User: Which surface of this galectin from Sauria does the antibody Fv cover?

Target: LSIFLSFFPYPILSCPIHLSYPIYCIIYLIIYQVTPFFQKFHINLKAGNNTAFHLNPRFDENTIVRNSNLNMRWGSEERHLPCGMPLLRGQPFTIWIQCEAHCFKVAVNGLHQFEYNHRIHNLLQINLLEVDGDITLANIQA

Starting Fv: VH: QVQLQQSGADLVRPGASVKLSCTASGFSFSFSFYHWVKQRPEQGLEWIGRIIPIRGSTKYAPKFQDKATLTADTSSNTAYLQLSSLTSEDTAVYYCGRGFFLESWGQGTTLTVSS VL: DIVMTQSQKLMSTSVGDRVSITCKASQIVNKFLAWYQQKPGQSPKPLIYLASFRHTGVPDRFTGSGSGTDFTLTINNVQSDDLADYFCLQNNNTPYTFGAGTKLELK

Predicted complex (target, then binder):
């Protein structure tokens, strides 16, 4: 599935995409930013009201926050960046998310960055992708 | 510093098949697009297709759908182009490319089909 | 298939000049347009992606512009090392298609 989306400087566009086989899904995004001052965005993989994987780059904090929201509660944040901060304002980038049996693997611009161990056990319930924040999505493949 | 190393030049007879290789280093092999491109002097550059190695997902240009087969081996970080039922029209330089915008190119493999 | 037309097959220029190479798509390709440089006997070298972004190591004198169907690669202050073939690629729709190229040579 490929979807081209564009943002004007201020609007936030939520892009919910139904995932057909989420346990085996490869999510590839090309993100093009049109404003140099954006602070953060997130990619959520959701199971009903739960956020199984919240991937939250924060340019104002120079980090990528990872967490889950289960039963209306956020868990412990993961912030370690073994390869440093791979995202730069004003430059397009790609993000790959691969769901493995025990974790999500995340790559940026073709380079593996980190893993995120599953906090939800029934992976088949993870069937919604949301992207939100001050970004322009150029391409999504799921 | 992405490096794509392609297999060496090959001379084959019409009707045969050949399998060209492209080995990647310096990046994660599984999280990328690998493309194959044909170049002939009078025909320019022609995109053959691409593969995403982590699932083996392929797309082909219709012209090459019955000619080319793309595969990938993640254990050896190698993408392959197999060309079947070779004719003189298949004589060309073949490039592999990496990334959605073909951000890296191999050195090219010259294939000559001659009786 | 989307046809990519580079109307100028050959352009003659002098060192220091400003040169603009055009590429026109037969259908809208949004910003999914890349530019490559190729010298004889060499692989294509990436210059520009997503219509206007330079690849790492590409000099500032190379700029890309356009969206939709009409795209331009501009080379400011042409150097002798810039004498090459230049071609565009659209990757908005499969099959991905290349322009036929524009050869840049010295007067």
């Amino acid at each position: 599935l490929s979807i081209f989306l564009s943002f004007f400087p201020y609007p936030i566009l939520s892009c919910p995409i139904h995932l057909s086989y989420p346990i085996y899904c490869i999510i590839y995004l090309i993100i093009y930013q049109v404003t140099p001052f954006f602070q953060k965005f997130h990619i959520n993989l959701k199971a009903g009201n739960n956020t199984a994987f919240h991937l939250n780059p924060r340019f104002d904090e120079n980090t990528i926050v990872r967490n889950s929201n289960l039963n209306m509660r956020w868990g412990s944040e993961e912030r370690h960046l073994p390869c440093g901060m791979p995202l730069l304002r004003g430059q397009p980038f790609t993000i790959w998310i691969q769901c493995e049996a025990h974790c999500f693997k995340v790559a940026v611009n073709g380079l593996h960055q980190f893993e995120y161990n599953h906090r939800i056990h029934n992976l088949l319930q993870i069937n919604l992708l949301e992207v939100d924040g001050d970004i322009t999505l150029a391409n999504i493949q799921a | 510093q992405v490096q794509l190393q392609q297999s060496g030049a090959d001379l084959v007879r019409p009707g045969a098949s050949v399998k060209l290789s492209c080995t990647a280093s310096g990046f994660s092999f599984s999280f990328s697009f690998y493309h194959w491109v044909k170049q002939r002097p009078e025909q320019g550059l022609e995109w053959i297709g691409r593969i995403i190695p982590i699932r083996g997902s392929t797309k082909y240009a219709p012209k090459f759908q019955d000619k080319a087969t793309l595969t990938a081996d993640t254990s050896s970080n190698t993408a392959y182009l197999q060309l079947s039922s070779l004719t003189s029209e298949d004589t060309a330089v073949y490039y592999c490319g990496r990334g959605f915008f073909l951000e890296s190119w191999g050195q090219g493999t010259t294939l000559t089909v001659s009786s | 298939d989307i046809v990519m037309t580079q109307s100028q097959k050959l352009m003659s220029t002098s060192v220091g000049d400003r040169v603009s190479i055009t590429c026109k798509a037969s259908q809208i390709v949004n910003k999914f347009l890349a530019w490559y440089q190729q010298k004889p006997g060499q692989s294509p070298k990436p210059l520009i992606y997503l219509a206007s972004f330079r690849h790492t190591g590409v000099p500032d004198r190379f700029t890309g512009s356009g969206s939709g169907t009409d795209f331009t690669l501009t080379i400011n202050n042409v150097q002798s090392d810039d004498l090459a073939d230049y071609f565009c690629l659209q990757n908005n729709n499969t099959p991905y298609t290349f322009g036929a190229g524009t050869k840049l040579e010295l007067k």

Reply: It covers a face of beta strands and the loops around it. VH sits over target Y28 and W96, while VL lies against target Y32, P92 and N139. Numbering runs sequentially along each chain, not by an antibody scheme. All structures and binding changes here are computed, with no measurement to confirm them.

User: What does VH F33G do in the first round?

Reply: It is expected to reduce affinity. VH F33, in CDR-H1, rests against target Y28, W96 and Q141, and with glycine the Fv has no reliable placement. Removing the ring probably leaves those target aromatics without a partner.

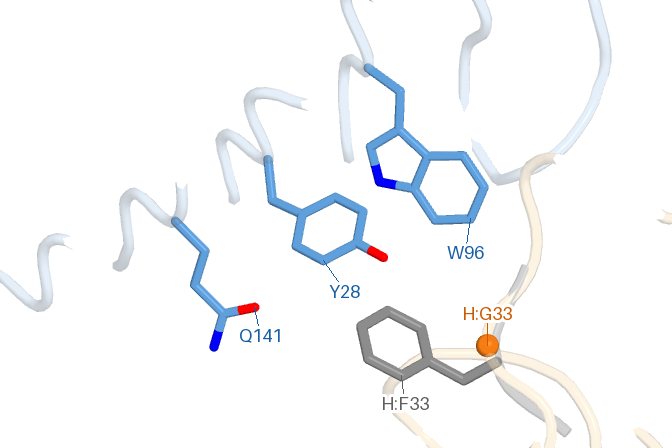
VH F33G beside target Y28, W96 and Q141, with the old side chain gray, the new one orange and target residues blue. Throughout, dashed lines are the polar contacts of just the one model drawn; the text goes by what most predictions agree on, which may be fewer bonds.

User: And its neighbor, VH S32F?

Reply: Predicted binding is weaker. The serine only grazes target W96, and the phenylalanine variant cannot be positioned with confidence. There may be too little room for a ring.

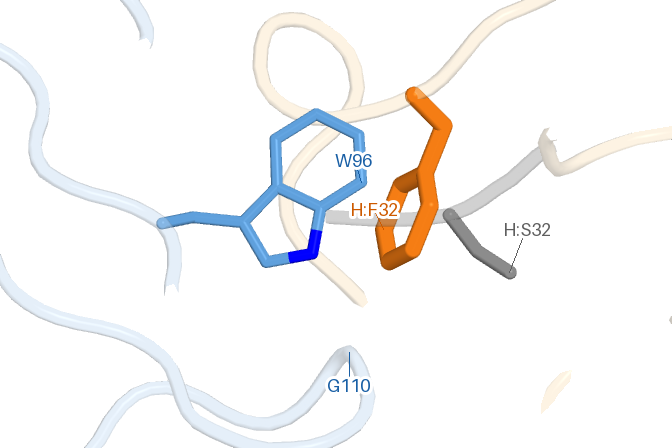
VH S32F with target W96 and G110.

User: What about VL F53L?

Reply: The mutation is predicted to be damaging. This CDR-L2 phenylalanine lies against target Y32 and P92, whereas the leucine complex is uncertain. A flat ring plausibly fits tyrosine and proline better than a branched chain does.

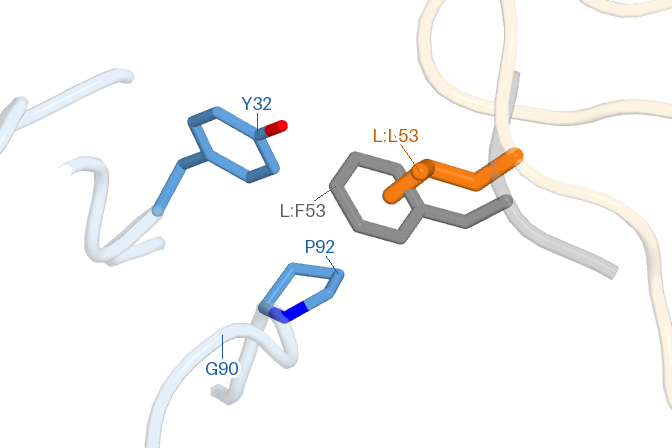
VL F53L with target Y32, G90 and P92.

User: How does VH F33N fare?

Reply: It is expected to reduce affinity. No dependable arrangement replaces the ring's contacts with target Y28, W96 and Q141. Together with the glycine result, this suggests a need for a large nonpolar surface, which a small amide lacks.

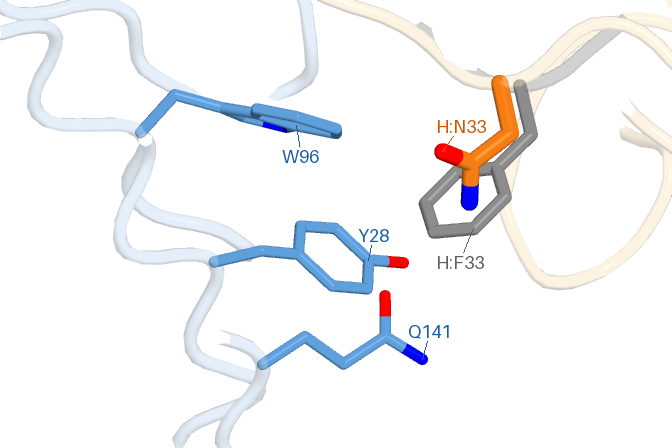
VH F33N with target Y28, W96 and Q141.

User: What happens with VH R55W?

Reply: Predicted binding weakens. The CDR-H2 arginine hydrogen-bonds to the backbone of target Y24 and leans on Y24 and I26. Tryptophan's contacts are unresolved, but its rigid ring probably cannot reproduce that flexible, polar reach.

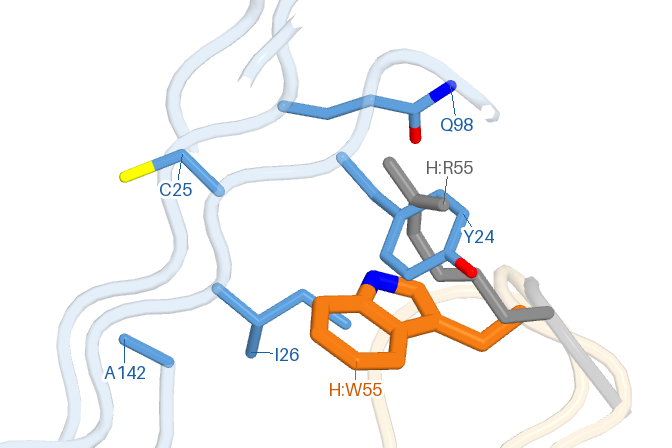
VH R55W with target Y24, C25, I26, Q98 and A142.

User: And VL L50P?

Reply: Proline here is predicted to be damaging. The leucine, in CDR-L2, nestles against target Y32 and P92, and the variant has no clear binding mode. Proline could both shrink that hydrophobic contact and distort the loop.

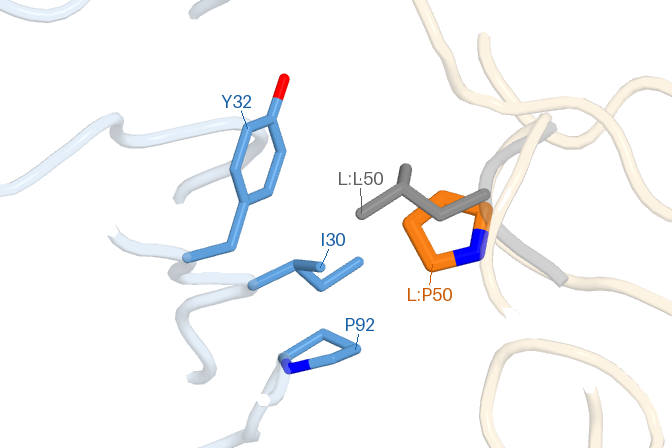
VL L50P with target I30, Y32 and P92.

User: What does the round with VH S32R show?

Reply: Affinity is expected to fall. Serine's faint touch on target W96 gives way to a complex that cannot be modelled reliably. Like phenylalanine, arginine may crowd the site.

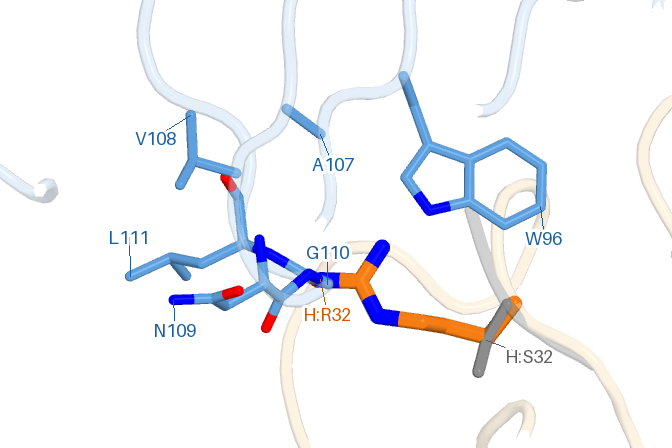
VH S32R laid onto the earlier design's pose, with target W96, A107, V108, N109, G110 and L111.

User: And VH S32P?

Reply: It too is predicted to be damaging, so the starting design remains the current lead. Where serine skims target W96, proline's position is unclear. Proline is compact, so bulk alone seems insufficient to explain all three substitutions. The loop may need a residue that is both small and unrestrictive to its backbone.

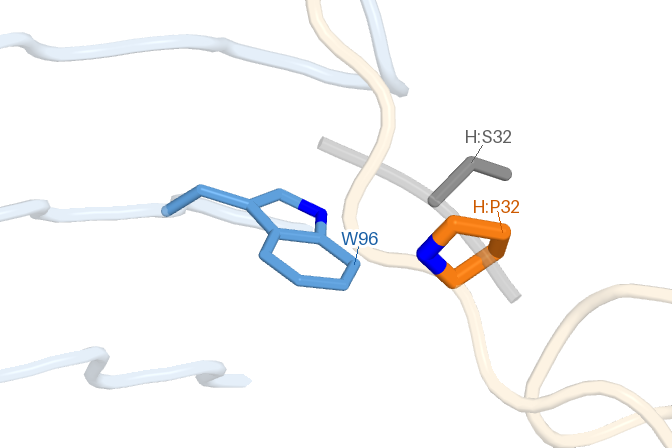
VH S32P with target W96.

User: What about VH S28D?

Reply: It is expected to enhance affinity, and this variant becomes the current lead. The CDR-H1 serine brushes target G110 and H112. Aspartate brushes these and target L111, while VH F33 loses its contact with target Q141. Such light contacts do not really explain the gain.

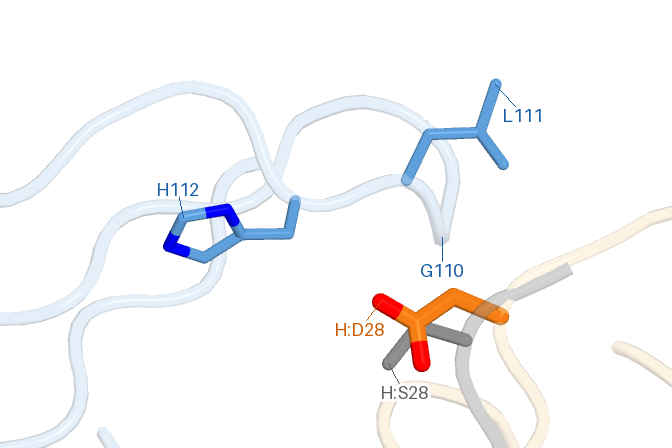
VH S28D with target G110, L111 and H112.

User: On that background, how does VL K31F do?

Reply: Predicted binding is weaker than for the current lead. The CDR-L1 lysine lies along target F7, and the variant yields no trustworthy placement. A rigid ring may fit poorly here, even with an aromatic partner nearby.

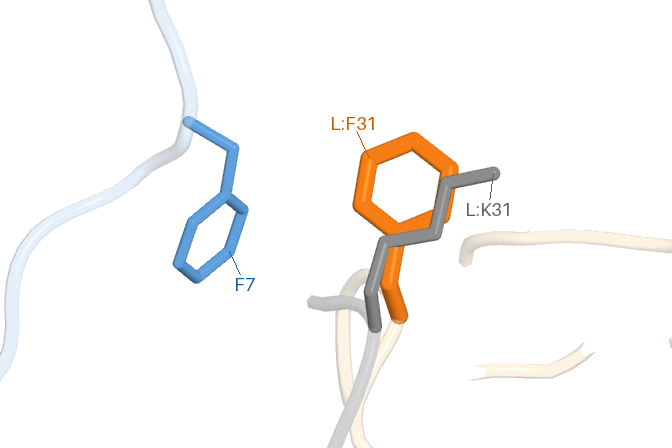
VL K31F with target F7.

User: And VL F53W?

Reply: This is expected to reduce affinity. Phenylalanine's fit against target Y32 and P92 has no reliable counterpart with tryptophan. Since leucine also lost ground, size and shape probably both matter.

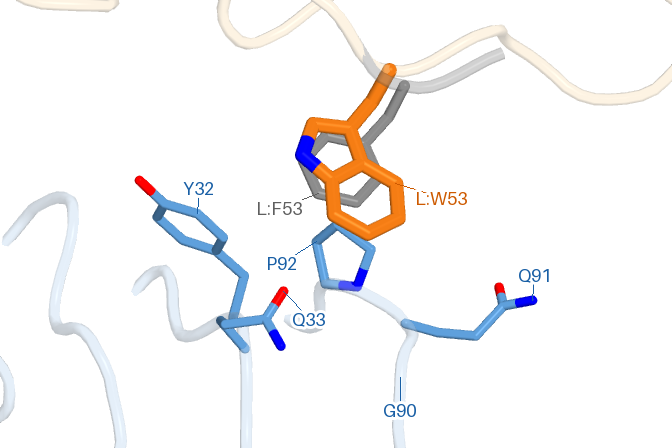
VL F53W with target Y32, Q33, G90, Q91 and P92.

User: What comes of VH F27W?

Reply: It is predicted to be damaging. VH F27, in CDR-H1, contacts target L111, and the tryptophan complex is poorly defined. The larger ring might disturb the loop's seating.

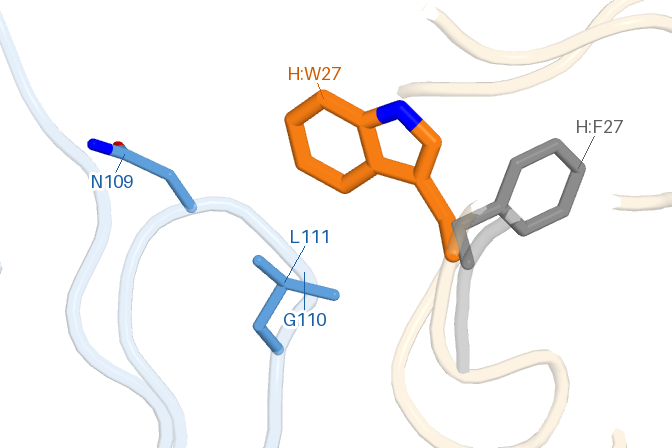
VH F27W with target N109, G110 and L111.

User: What does VL F53L do now that VH S28D is present?

Reply: Predicted binding is far weaker than for the current lead. Again the ring that meets target Y32 and P92 is gone, and no convincing complex emerges. The preference for phenylalanine holds in both backgrounds.

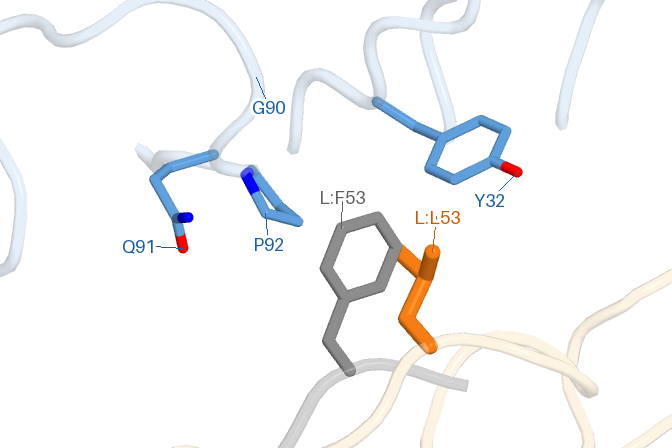
VL F53L with target Y32, G90, Q91 and P92.

User: And the same exchange in CDR-L1, VL F32L?

Reply: It is expected to enhance affinity greatly, and it joins VH S28D in the current lead. Phenylalanine contacts target A138 and N139. Leucine keeps only N139, but VL L50 gains contact with target I30. The smaller side chain may let VL settle more closely onto the strands.

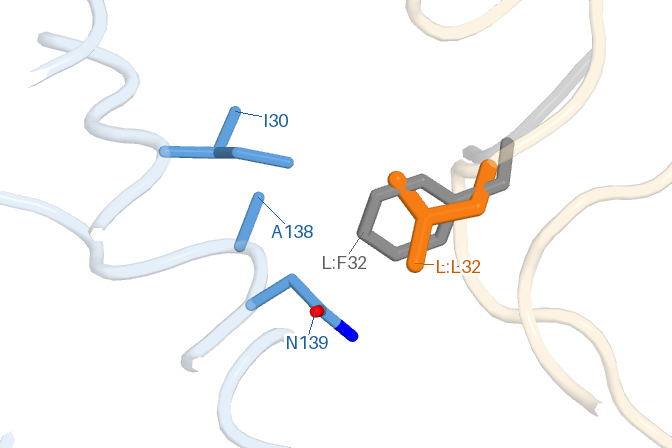
VL F32L with target I30, A138 and N139.

User: How does VL N30F/L32F/Y49D/L50W compare?

Reply: The combination is predicted to be severely damaging, and the current lead stands. Beforehand, VL N30 grazes target F7, VL L32 meets target N139, framework VL Y49 rests on target P92, and VL L50 spans target I30 and P92. Afterward, none can be located reliably.

The set undoes the previous round's mutation, adds bulk and puts a charge beside a nonpolar proline. Any of these could contribute, but their effects cannot be separated.

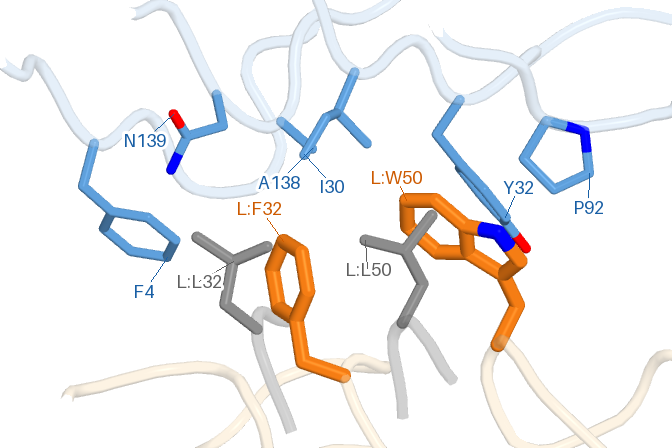
VL L32F/L50W with target F4, I30, Y32, P92, A138 and N139.

User: What about VH S30D/I54V together with VL V29I/K31I?

Reply: Predicted binding is stronger, and all four mutations enter the current lead. In CDR-H1, VH S30 skims target W96, and aspartate skims Q98 as well. In CDR-H2, VH I54 contacts target Y24 going into this round, whereas valine sits against target Q98. VL position 29 has no steady target contact either way. VL K31 by now lies on target Y32, and isoleucine keeps that contact and adds target A138.

Elsewhere, VH R55 gains a salt bridge with target E100 and a hydrogen bond to the backbone of target C99, while VL F53 loses contact with target Y32. The new polar links and nonpolar packing may outweigh that loss, but no single mutation can be credited.

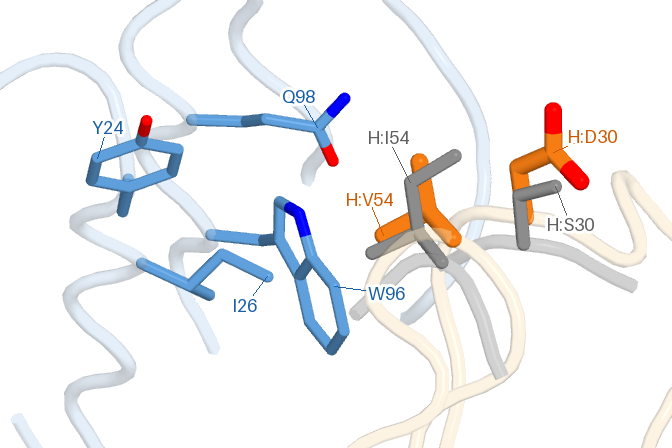
VH S30D/I54V with target Y24, I26, W96 and Q98.

User: Which design is best overall?

Reply: The one carrying VH S28D/S30D/I54V and VL V29I/K31I/F32L. Its predicted binding is far stronger than the starting design's, and its interface is modelled with confidence.

Final Fv: VH: QVQLQQSGADLVRPGASVKLSCTASGFDFDFSFYHWVKQRPEQGLEWIGRIIPVRGSTKYAPKFQDKATLTADTSSNTAYLQLSSLTSEDTAVYYCGRGFFLESWGQGTTLTVSS VL: DIVMTQSQKLMSTSVGDRVSITCKASQIINILLAWYQQKPGQSPKPLIYLASFRHTGVPDRFTGSGSGTDFTLTINNVQSDDLADYFCLQNNNTPYTFGAGTKLELK

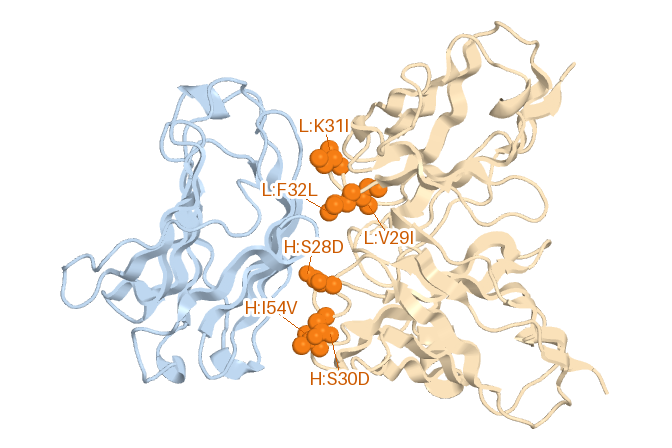
The whole final complex, with the target pale blue, the binder pale orange and side chains that differ from the start as orange spheres.

User: So what does this target want from a binder?

Reply: The predictions favor nonpolar cover across the strands. VH F31, F33 and I52 gather on target W96, while VH F100 and F101 in CDR-H3 join VL L50 on target I30. VL Y49, L50 and F53 surround target P92. Of these, single mutations support phenylalanine at VH 33 and VL 53 and leucine at VL 50, while the case for the others rests on modelled contacts. Near target A138 and N139, aliphatic side chains are favored: leucine at VL 32 and, less certainly, isoleucine at VL 31.

Polar groups hold the rim. VH R55 reaches target E100 and the backbone of target I23, Y24 and C99, and VH R98 hydrogen-bonds to the backbone of target G110. Aspartate is favored at VH 28, where it hydrogen-bonds to the backbone of target H112 in the final model.

The predictions argue for keeping serine at VH 32. They argue against tryptophan at VH 27, VH 55 or VL 53, phenylalanine at VL 31 or 32, proline at VL 50, and removing the ring at VH 33 or VL 53.